The target is a DNA base-flipping protein from Gammaproteobacteria. The site for its 66-residue minibinder spans a helix near the target's N-terminus, neighbouring loops and the C-terminal end of the chain shown.

Target sequence: MDAQDSFPHRVWQIVAAIPEGYVTTYGDVARLAGSPRAARQVGGVLRRLPEGSTLPWHRVVNRHGAISLTGPDHQRQRQALLADGVQVSGSGQIDMQKYRWQY

Starting binder sequence: MLESMSLEEQLAYYAEESIKRFQKGQEEVREELRRKGKSKEEIREAIRKRAREFLRAFQAYWESLQ

Predicted starting complex, target first:
């Protein structure tokens, strides 16, 4: 099994480890997965999660501490973060000093 | 009759099952420490330590396949 075949599973494990009330970034997940320049590919893995997945993809935000999704997907992620107890501004900004998960 | 899974299927199954076990364990640890009256900070540190161990175990396994 080469590294490319296991990358989605590494992403799953890293994201599964983010506790309620915290967030991390696509770049952090990519770095921990062993592919530090693959932040866009992390986003792809999370977008391809099956319907009904319990993986907390909503706890992953961009490098600026913001929800990068737009429209209904933005609102879905925002609502999930609010339910976790993470404060999210009207523009989708999160105080990363307060909420960024340190592994 | 028992059927064997391919190596890729076995690895995927193992990863998914290990994640389920890990997440259930995190919930159990959080609840136990809350019941013992631990502070939010103490619980956070226990959860972090467990998560690091989980990720290191997978990383070591992954490296052994290289």
């Amino acid at each position: 099994m080469d590294a490319q075949d296991s990358f989605p599973h590494r992403v799953w494990q890293i994201v599964a480890a983010i506790p309620e009330g915290y967030v991390t970034t696509y770049g952090d997940v990519a770095r921990l997965a062993g592919s530090p320049r693959a932040a866009r590919q992390v986003g792809g893995v999370l977008r391809r999660l099956p319907e009904g997945s319990t993986l907390p993809w909503h706890r992953v935000v961009n490098r600026h501490g913001a929800i990068s999704l737009t429209g209904p997907d933005h609102q879905r992620q925002r609502q999930a973060l609010l339910a976790d107890g993470v404060q999210v501004s009207g523009s989708g900004q999160i105080d990363m000093q307060k909420y960024r998960w340190q592994y | 009759m028992l059927e064997s899974m391919s190596l890729e299927e076995q690895l995927a199954y193992y990863a998914e099952e290990s994640i389920k076990r890990f997440q259930k364990g995190q919930e159990e640890v959080r609840e136990e420490l809350r019941r013992k009256g631990k502070s939010k900070e103490e619980i956070r540190e226990a959860i972090r330590k467990r998560a690091r161990e989980f990720l290191r175990a997978f990383q070591a396994y992954w490296e052994s396949l290289q």

Nothing here is measured in a lab: structures and outcomes alike are computed predictions. Each mutant is made from and compared with the reference, the best design so far. All substitutions are in the binder, which meets the target with two helices.

Which better describes the R44V mutant: a stronger binder than the starting reference, or a weaker one?

Result: A much weaker one, by prediction. In the reference, Arg44 on binder helix 2 lies against target Tyr22 and hydrogen-bonds to it. With valine, the binder cannot be placed reliably on the target. Valine's short, branched side chain cannot form that bond and suits helices poorly, and either may matter.

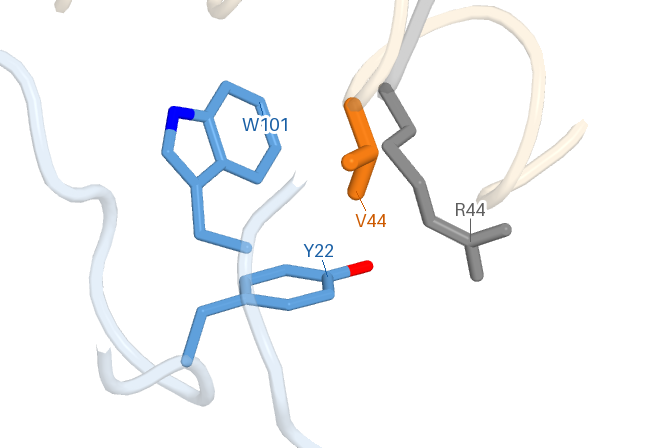
R44V, overlaid on the reference pose near target Tyr22 and Trp101, with the old side chain gray, the new one orange and target residues blue. Each close-up shows one of several predicted models, with close polar atoms joined by dashes; only those that persist from model to model count as bonds in the text.

Is the R52E mutant a weaker or stronger partner for the target?

Result: Much stronger, the prediction suggests. Arg52 on helix 2 rests against target Tyr103 and hydrogen-bonds to its backbone. Glutamate stays against Tyr103 but bonds to target Trp101, whose ring NH suits a carboxylate. Among other shifts, binder Arg30 gains a salt bridge to target Glu20, and binder Arg48 replaces Ile47 against target Pro19, so the benefit may extend beyond one bond. R52E is carried forward.

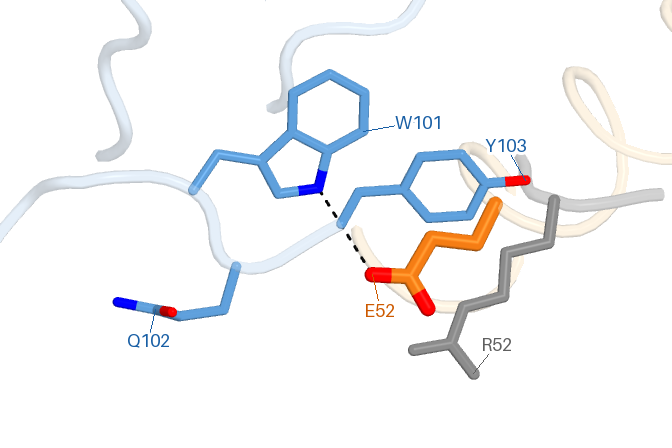
R52E beside target Trp101, Gln102 and Tyr103.

With Q23M, does the binder become less sticky toward the target?

Result: Yes, it is predicted to be less sticky. Gln23 on helix 1 hydrogen-bonds to both the backbone and side chain of target Thr54. Methionine only grazes this loop, and binder Ile19 loses contact with target Leu55. The loop seems to need glutamine's amide, which can both donate and accept hydrogen bonds.

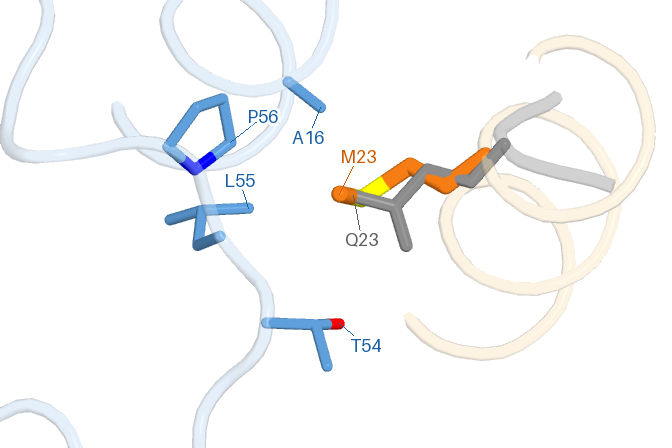
Q23M near target Ala16, Thr54, Leu55 and Pro56.

Is R44A worth making in the binder?

Result: Probably not; binding is predicted to fall. In this reference, Arg44 leans on target Tyr22, whereas alanine finds no lasting contact. Binder Arg48 picks up a hydrogen bond to Tyr22, but binder Glu52 loses its bond to target Trp101. Alanine favors helices, so the loss suggests that arginine's side chain itself contributes.

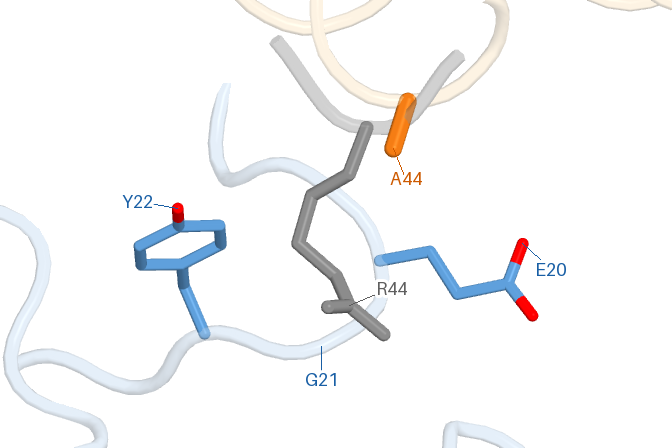
R44A near target Glu20, Gly21 and Tyr22.

What binding outcome is expected from A12R and I47R together?

Result: Likely improved relative to the reference. On helix 1, Ala12 touches target His9, and the longer arginine reaches target Trp12 as well. On helix 2, Ile47 only skims target Pro19, while arginine forms a salt bridge with target Glu20. Binder Gln59 also gains a hydrogen bond to target Tyr103. Covering aromatic rings and pairing charges could both help, but neither substitution is tested alone. Both are carried forward.

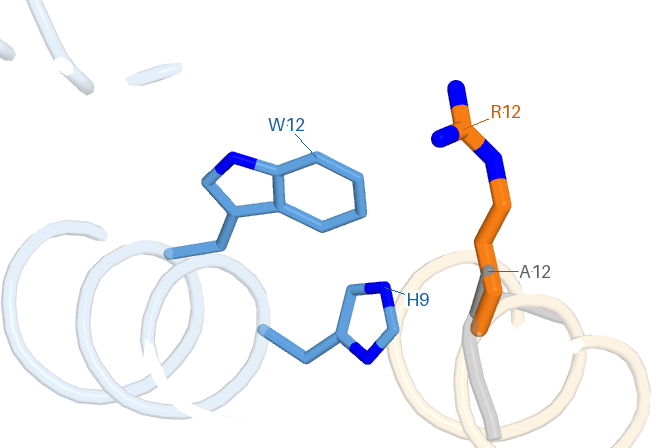
A12R beside target His9 and Trp12.

Does Q66R give a stronger binder than the reference, or a weaker one?

Result: Neither; predicted binding is equivalent. Gln66, the binder's last residue, brushes target Met1, and arginine makes no stable contact. This tail appears to contribute little, and the reference stands.

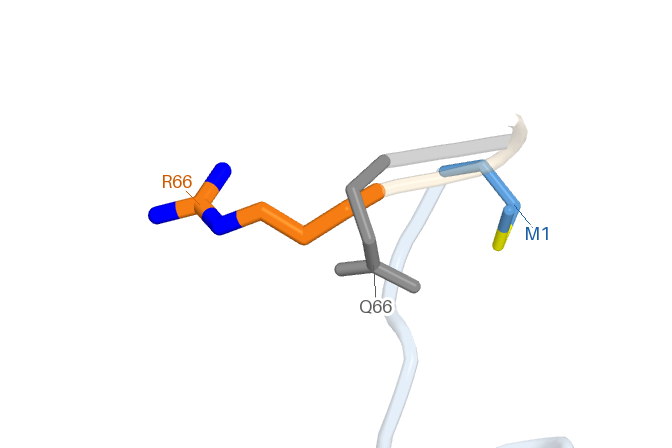
Q66R near target Met1.

Is the R44G mutant a weaker or stronger partner?

Result: Far weaker, according to the prediction. Glycine removes the side chain that lies against target Tyr22, and no dependable bound arrangement emerges. Both glycine and valine form helices less readily than alanine, which may explain their larger losses, although the references differ.

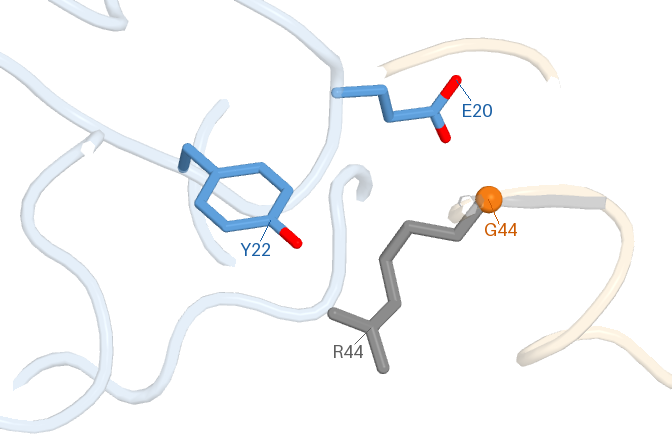
R44G, overlaid on the reference pose near target Glu20 and Tyr22.

Does S18F make the binder less sticky?

Result: Yes, much less sticky as modelled. Ser18 on helix 1 hydrogen-bonds to target Gln13, which phenylalanine hardly reaches. Along the same helix, Arg12, Ala15 and Glu16 lose their contacts with target His9, Gln13 and Trp12, respectively. The bulky ring probably displaces the helix as well as removing a bond.

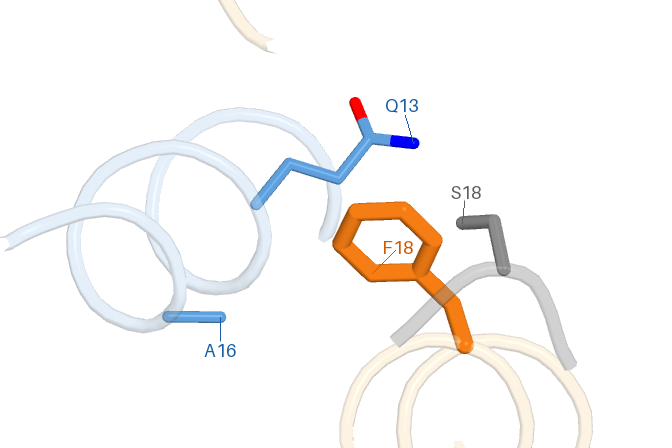
S18F near target Gln13 and Ala16.

Is F58Y a worthwhile substitution?

Result: Not for binding; no change is expected. Either ring at this helix 2 position sits against target Arg10 and Gln13, and the added hydroxyl finds no bonding partner on the target. Binder Phe54 gains contact with Gln13, while binder Glu52 loses packing against target Trp101 and binder Gln59 loses its bond to target Tyr103. These shifts may cancel, and the reference is unchanged.

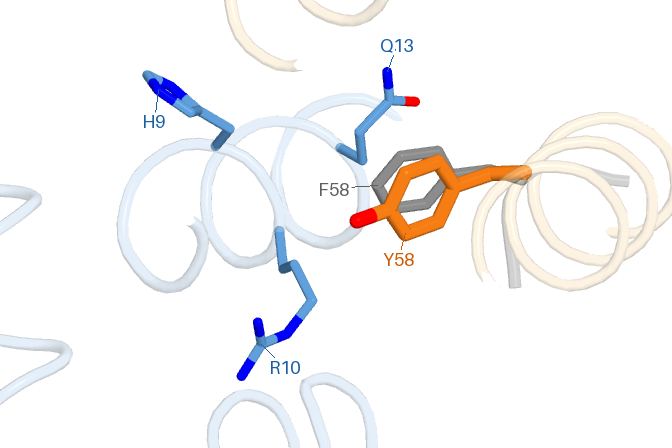
F58Y beside target His9, Arg10 and Gln13.

How is the double mutant with I19L and W62I expected to bind?

Result: Likely far worse than the reference. Ile19 on helix 1 nestles among target Trp12, Gln13, Ala16 and Leu55. Trp62 on helix 2 covers target Met1, Ser6 and Arg10 and hydrogen-bonds to Gln13. The mutant has no reliable placement, and this comparison alone cannot divide the loss between its substitutions.

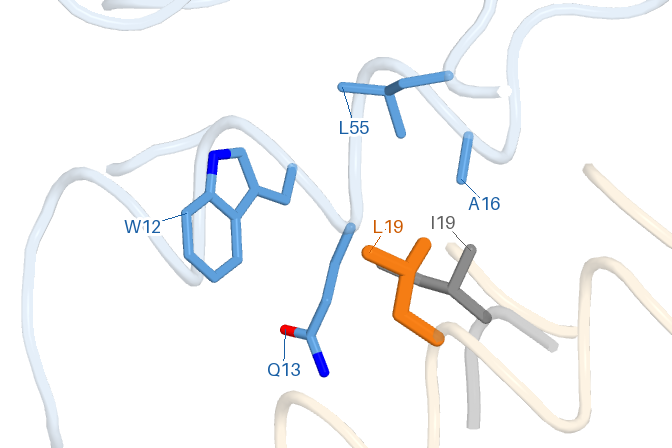
I19L of the double mutant, with target Trp12, Gln13, Ala16 and Leu55.

Which describes I19L alone: a stronger binder than the reference, or a weaker one?

Result: A far weaker one is predicted. Even with binder Trp62 intact, no convincing complex emerges. Leucine matches isoleucine in size but branches one carbon farther out, so the patch around target Trp12, Gln13, Ala16 and Leu55 seems to select for shape as well as hydrophobicity.

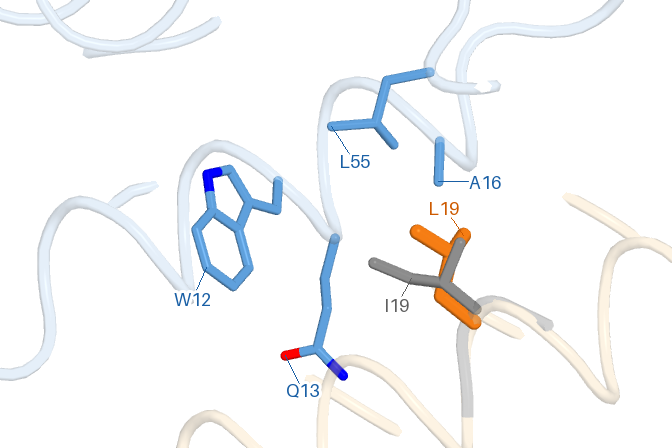
I19L, overlaid on the reference pose among target Trp12, Gln13, Ala16 and Leu55.

Does Q23R make a weaker or stronger partner for the target?

Result: Much weaker, it appears from the prediction. Gln23 makes two hydrogen bonds to target Thr54, whereas the mutant cannot be positioned with confidence. Arginine is longer and charged, and its side chain only donates hydrogen bonds. Together with Q23M, this suggests a specific need for the amide.

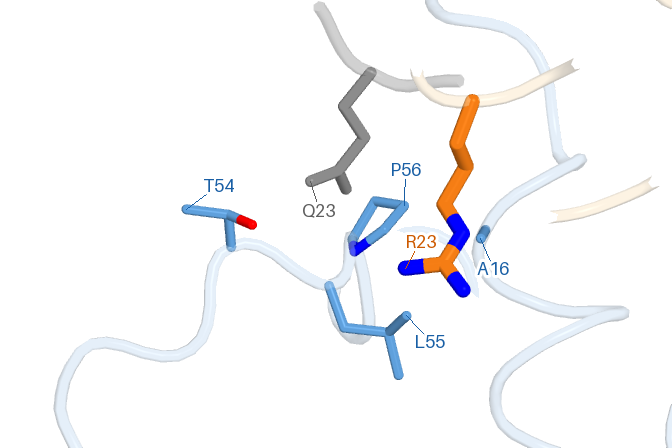
Q23R near target Ala16, Thr54, Leu55 and Pro56.

With A51G, does the binder lose stickiness?

Result: No, it is computed to be about equally sticky. The methyl of Ala51 on helix 2 meets target Ala17, which glycine scarcely contacts. Binder Glu52 lets go of target Trp101, while binder Phe22 and Phe54 gain contacts with target Ala16 and Gln13, respectively, perhaps compensating. The reference keeps alanine.

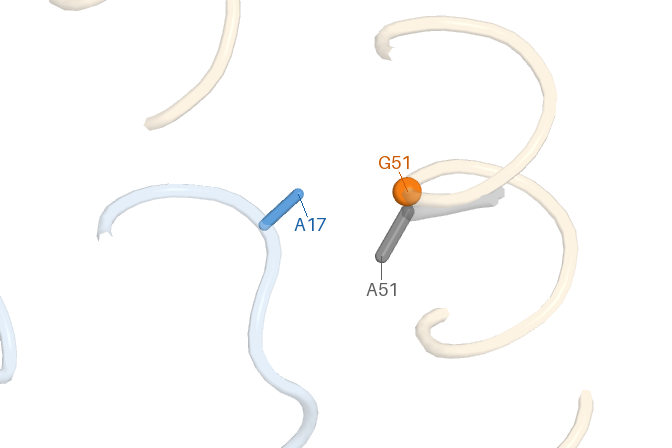
A51G beside target Ala17.

Is F58V worth making?

Result: Probably, yes; a gain in binding is predicted. Phe58 lies against target Arg10 and Gln13, while valine keeps only Gln13, and binder Leu11 loses contact with target Met1. These contacts do not explain the gain, though a smaller side chain might let helix 2 settle more comfortably. F58V is carried forward.

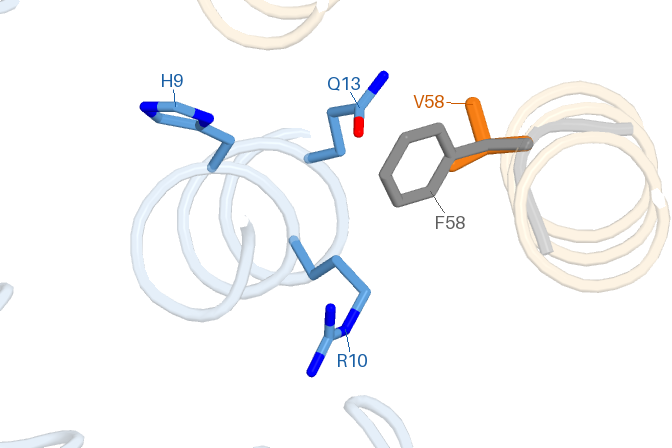
F58V beside target His9, Arg10 and Gln13.

What binding outcome is expected from Y14I with F22M?

Result: Likely comparable to the reference. On helix 1, Tyr14 only grazes target Gln13, and isoleucine has no persistent contact. Phe22 rests on target Ala17, whereas methionine rests on neighbouring Ala16. Binder Leu11 regains target Met1 as binder Ala15 loses target His9. One hydrophobic contact may stand in for another, and neither substitution is kept.

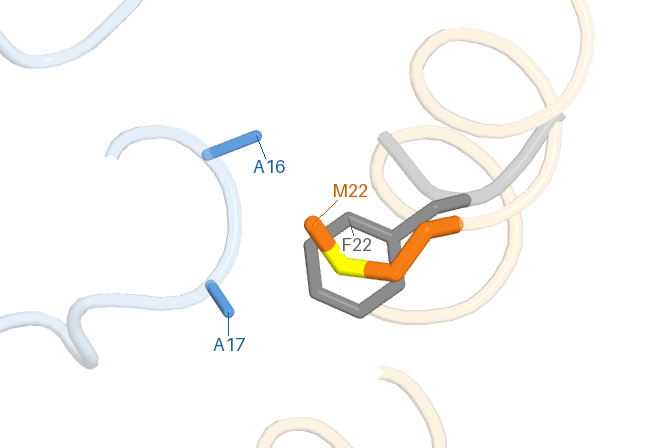
F22M beside target Ala16 and Ala17.

With Val58 now in the reference, does I19L give a stronger binder or a weaker one?

Result: A weaker one, as modelled. This time the complex can be inspected: leucine keeps isoleucine's contacts with target Trp12 and Leu55 but misses Gln13 and Ala16. Binder Phe22 and Phe54 pick up those two residues, apparently without making up the loss. This supports the idea that isoleucine's shape matters.

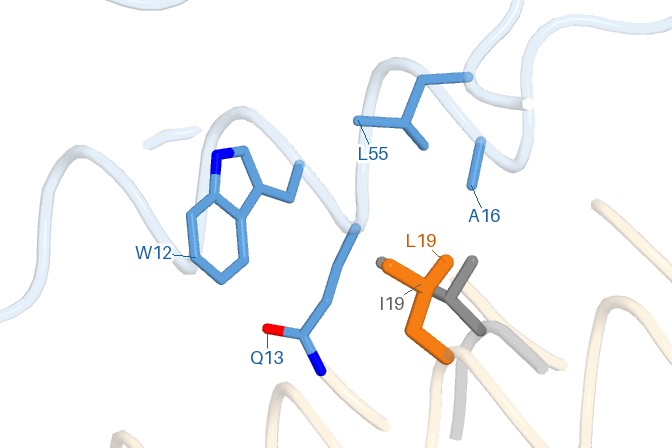
I19L among target Trp12, Gln13, Ala16 and Leu55.

Is the mutant with R56S and Q59F a weaker or stronger partner?

Result: Apparently neither, going by the prediction. On helix 2, Arg56 lies against target Tyr103 and Gln59 hydrogen-bonds to it. The mutant swaps these roles: Ser56 supplies hydrogen bonds, while Phe59 presses against Tyr103 and target Leu32. Tyr103 keeps both kinds of partner, which may explain the tie. The reference stands.

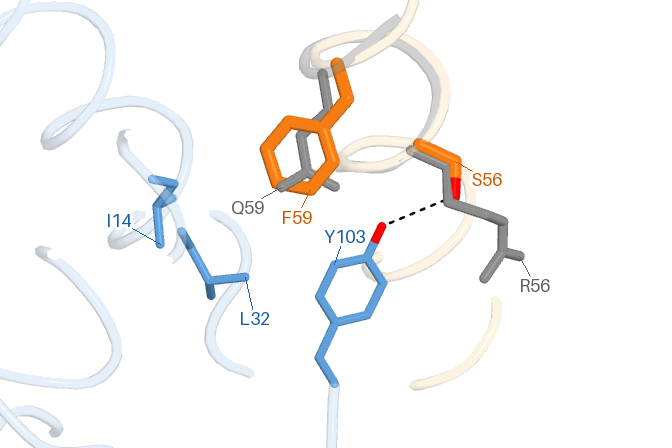
R56S and Q59F near target Ile14, Leu32 and Tyr103.

Does E16V leave the binder less sticky?

Result: No, predicted stickiness is about the same. Glu16 on helix 1 lies along target Trp12, which the shorter valine only brushes. Binder Arg12 and Ile19 also cover that ring, perhaps making this contact dispensable. The substitution is not kept.

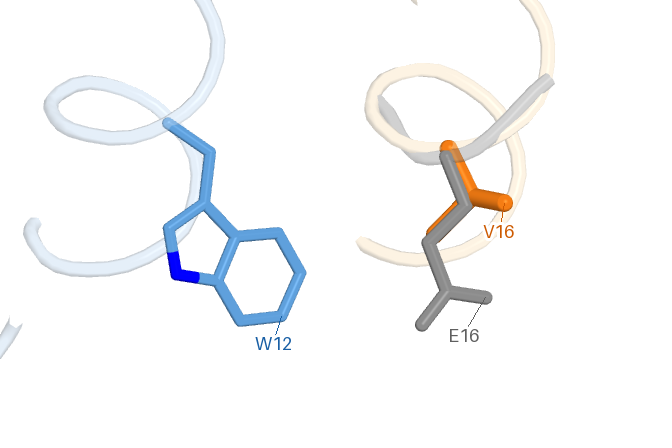
E16V beside target Trp12.

The best design overall carries A12R, I47R, R52E and F58V. Its interface is modelled with confidence, and it is predicted to bind far better than the starting design.

Final binder sequence: MLESMSLEEQLRYYAEESIKRFQKGQEEVREELRRKGKSKEEIREARRKRAEEFLRAVQAYWESLQ

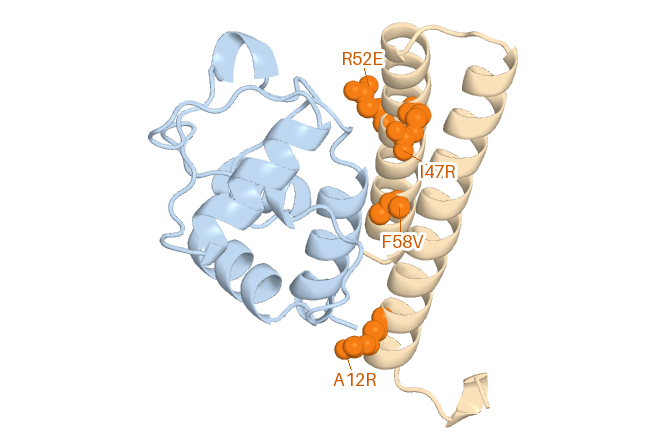
The final complex, with the target pale blue, the binder pale orange and the side chains of A12R, I47R, R52E and F58V as orange spheres.

On binder helix 1, the predictions favor isoleucine at 19, fitted among target Trp12, Gln13, Ala16 and Leu55. They also favor a small hydrogen-bonding serine at 18 for target Gln13, and glutamine at 23 for target Thr54. On helix 2, they favor glutamate over arginine at 52, beside target Trp101 and Tyr103, and compact valine over an aromatic ring at 58. Arginines at 12 and 47 are favored as a pair, the first reaching target His9 and Trp12 and the second target Glu20. Arginine also outperforms every replacement tried at 44, although its contact with target Tyr22 does not persist in the final model.

Binder positions 14, 16, 22, 51, 56, 59 and 66 tolerate the substitutions tried, some only tested in pairs. The changes to avoid, as predicted, are a bulky ring at 18, leucine at 19, methionine or arginine at 23, and short residues at 44, especially poor helix formers.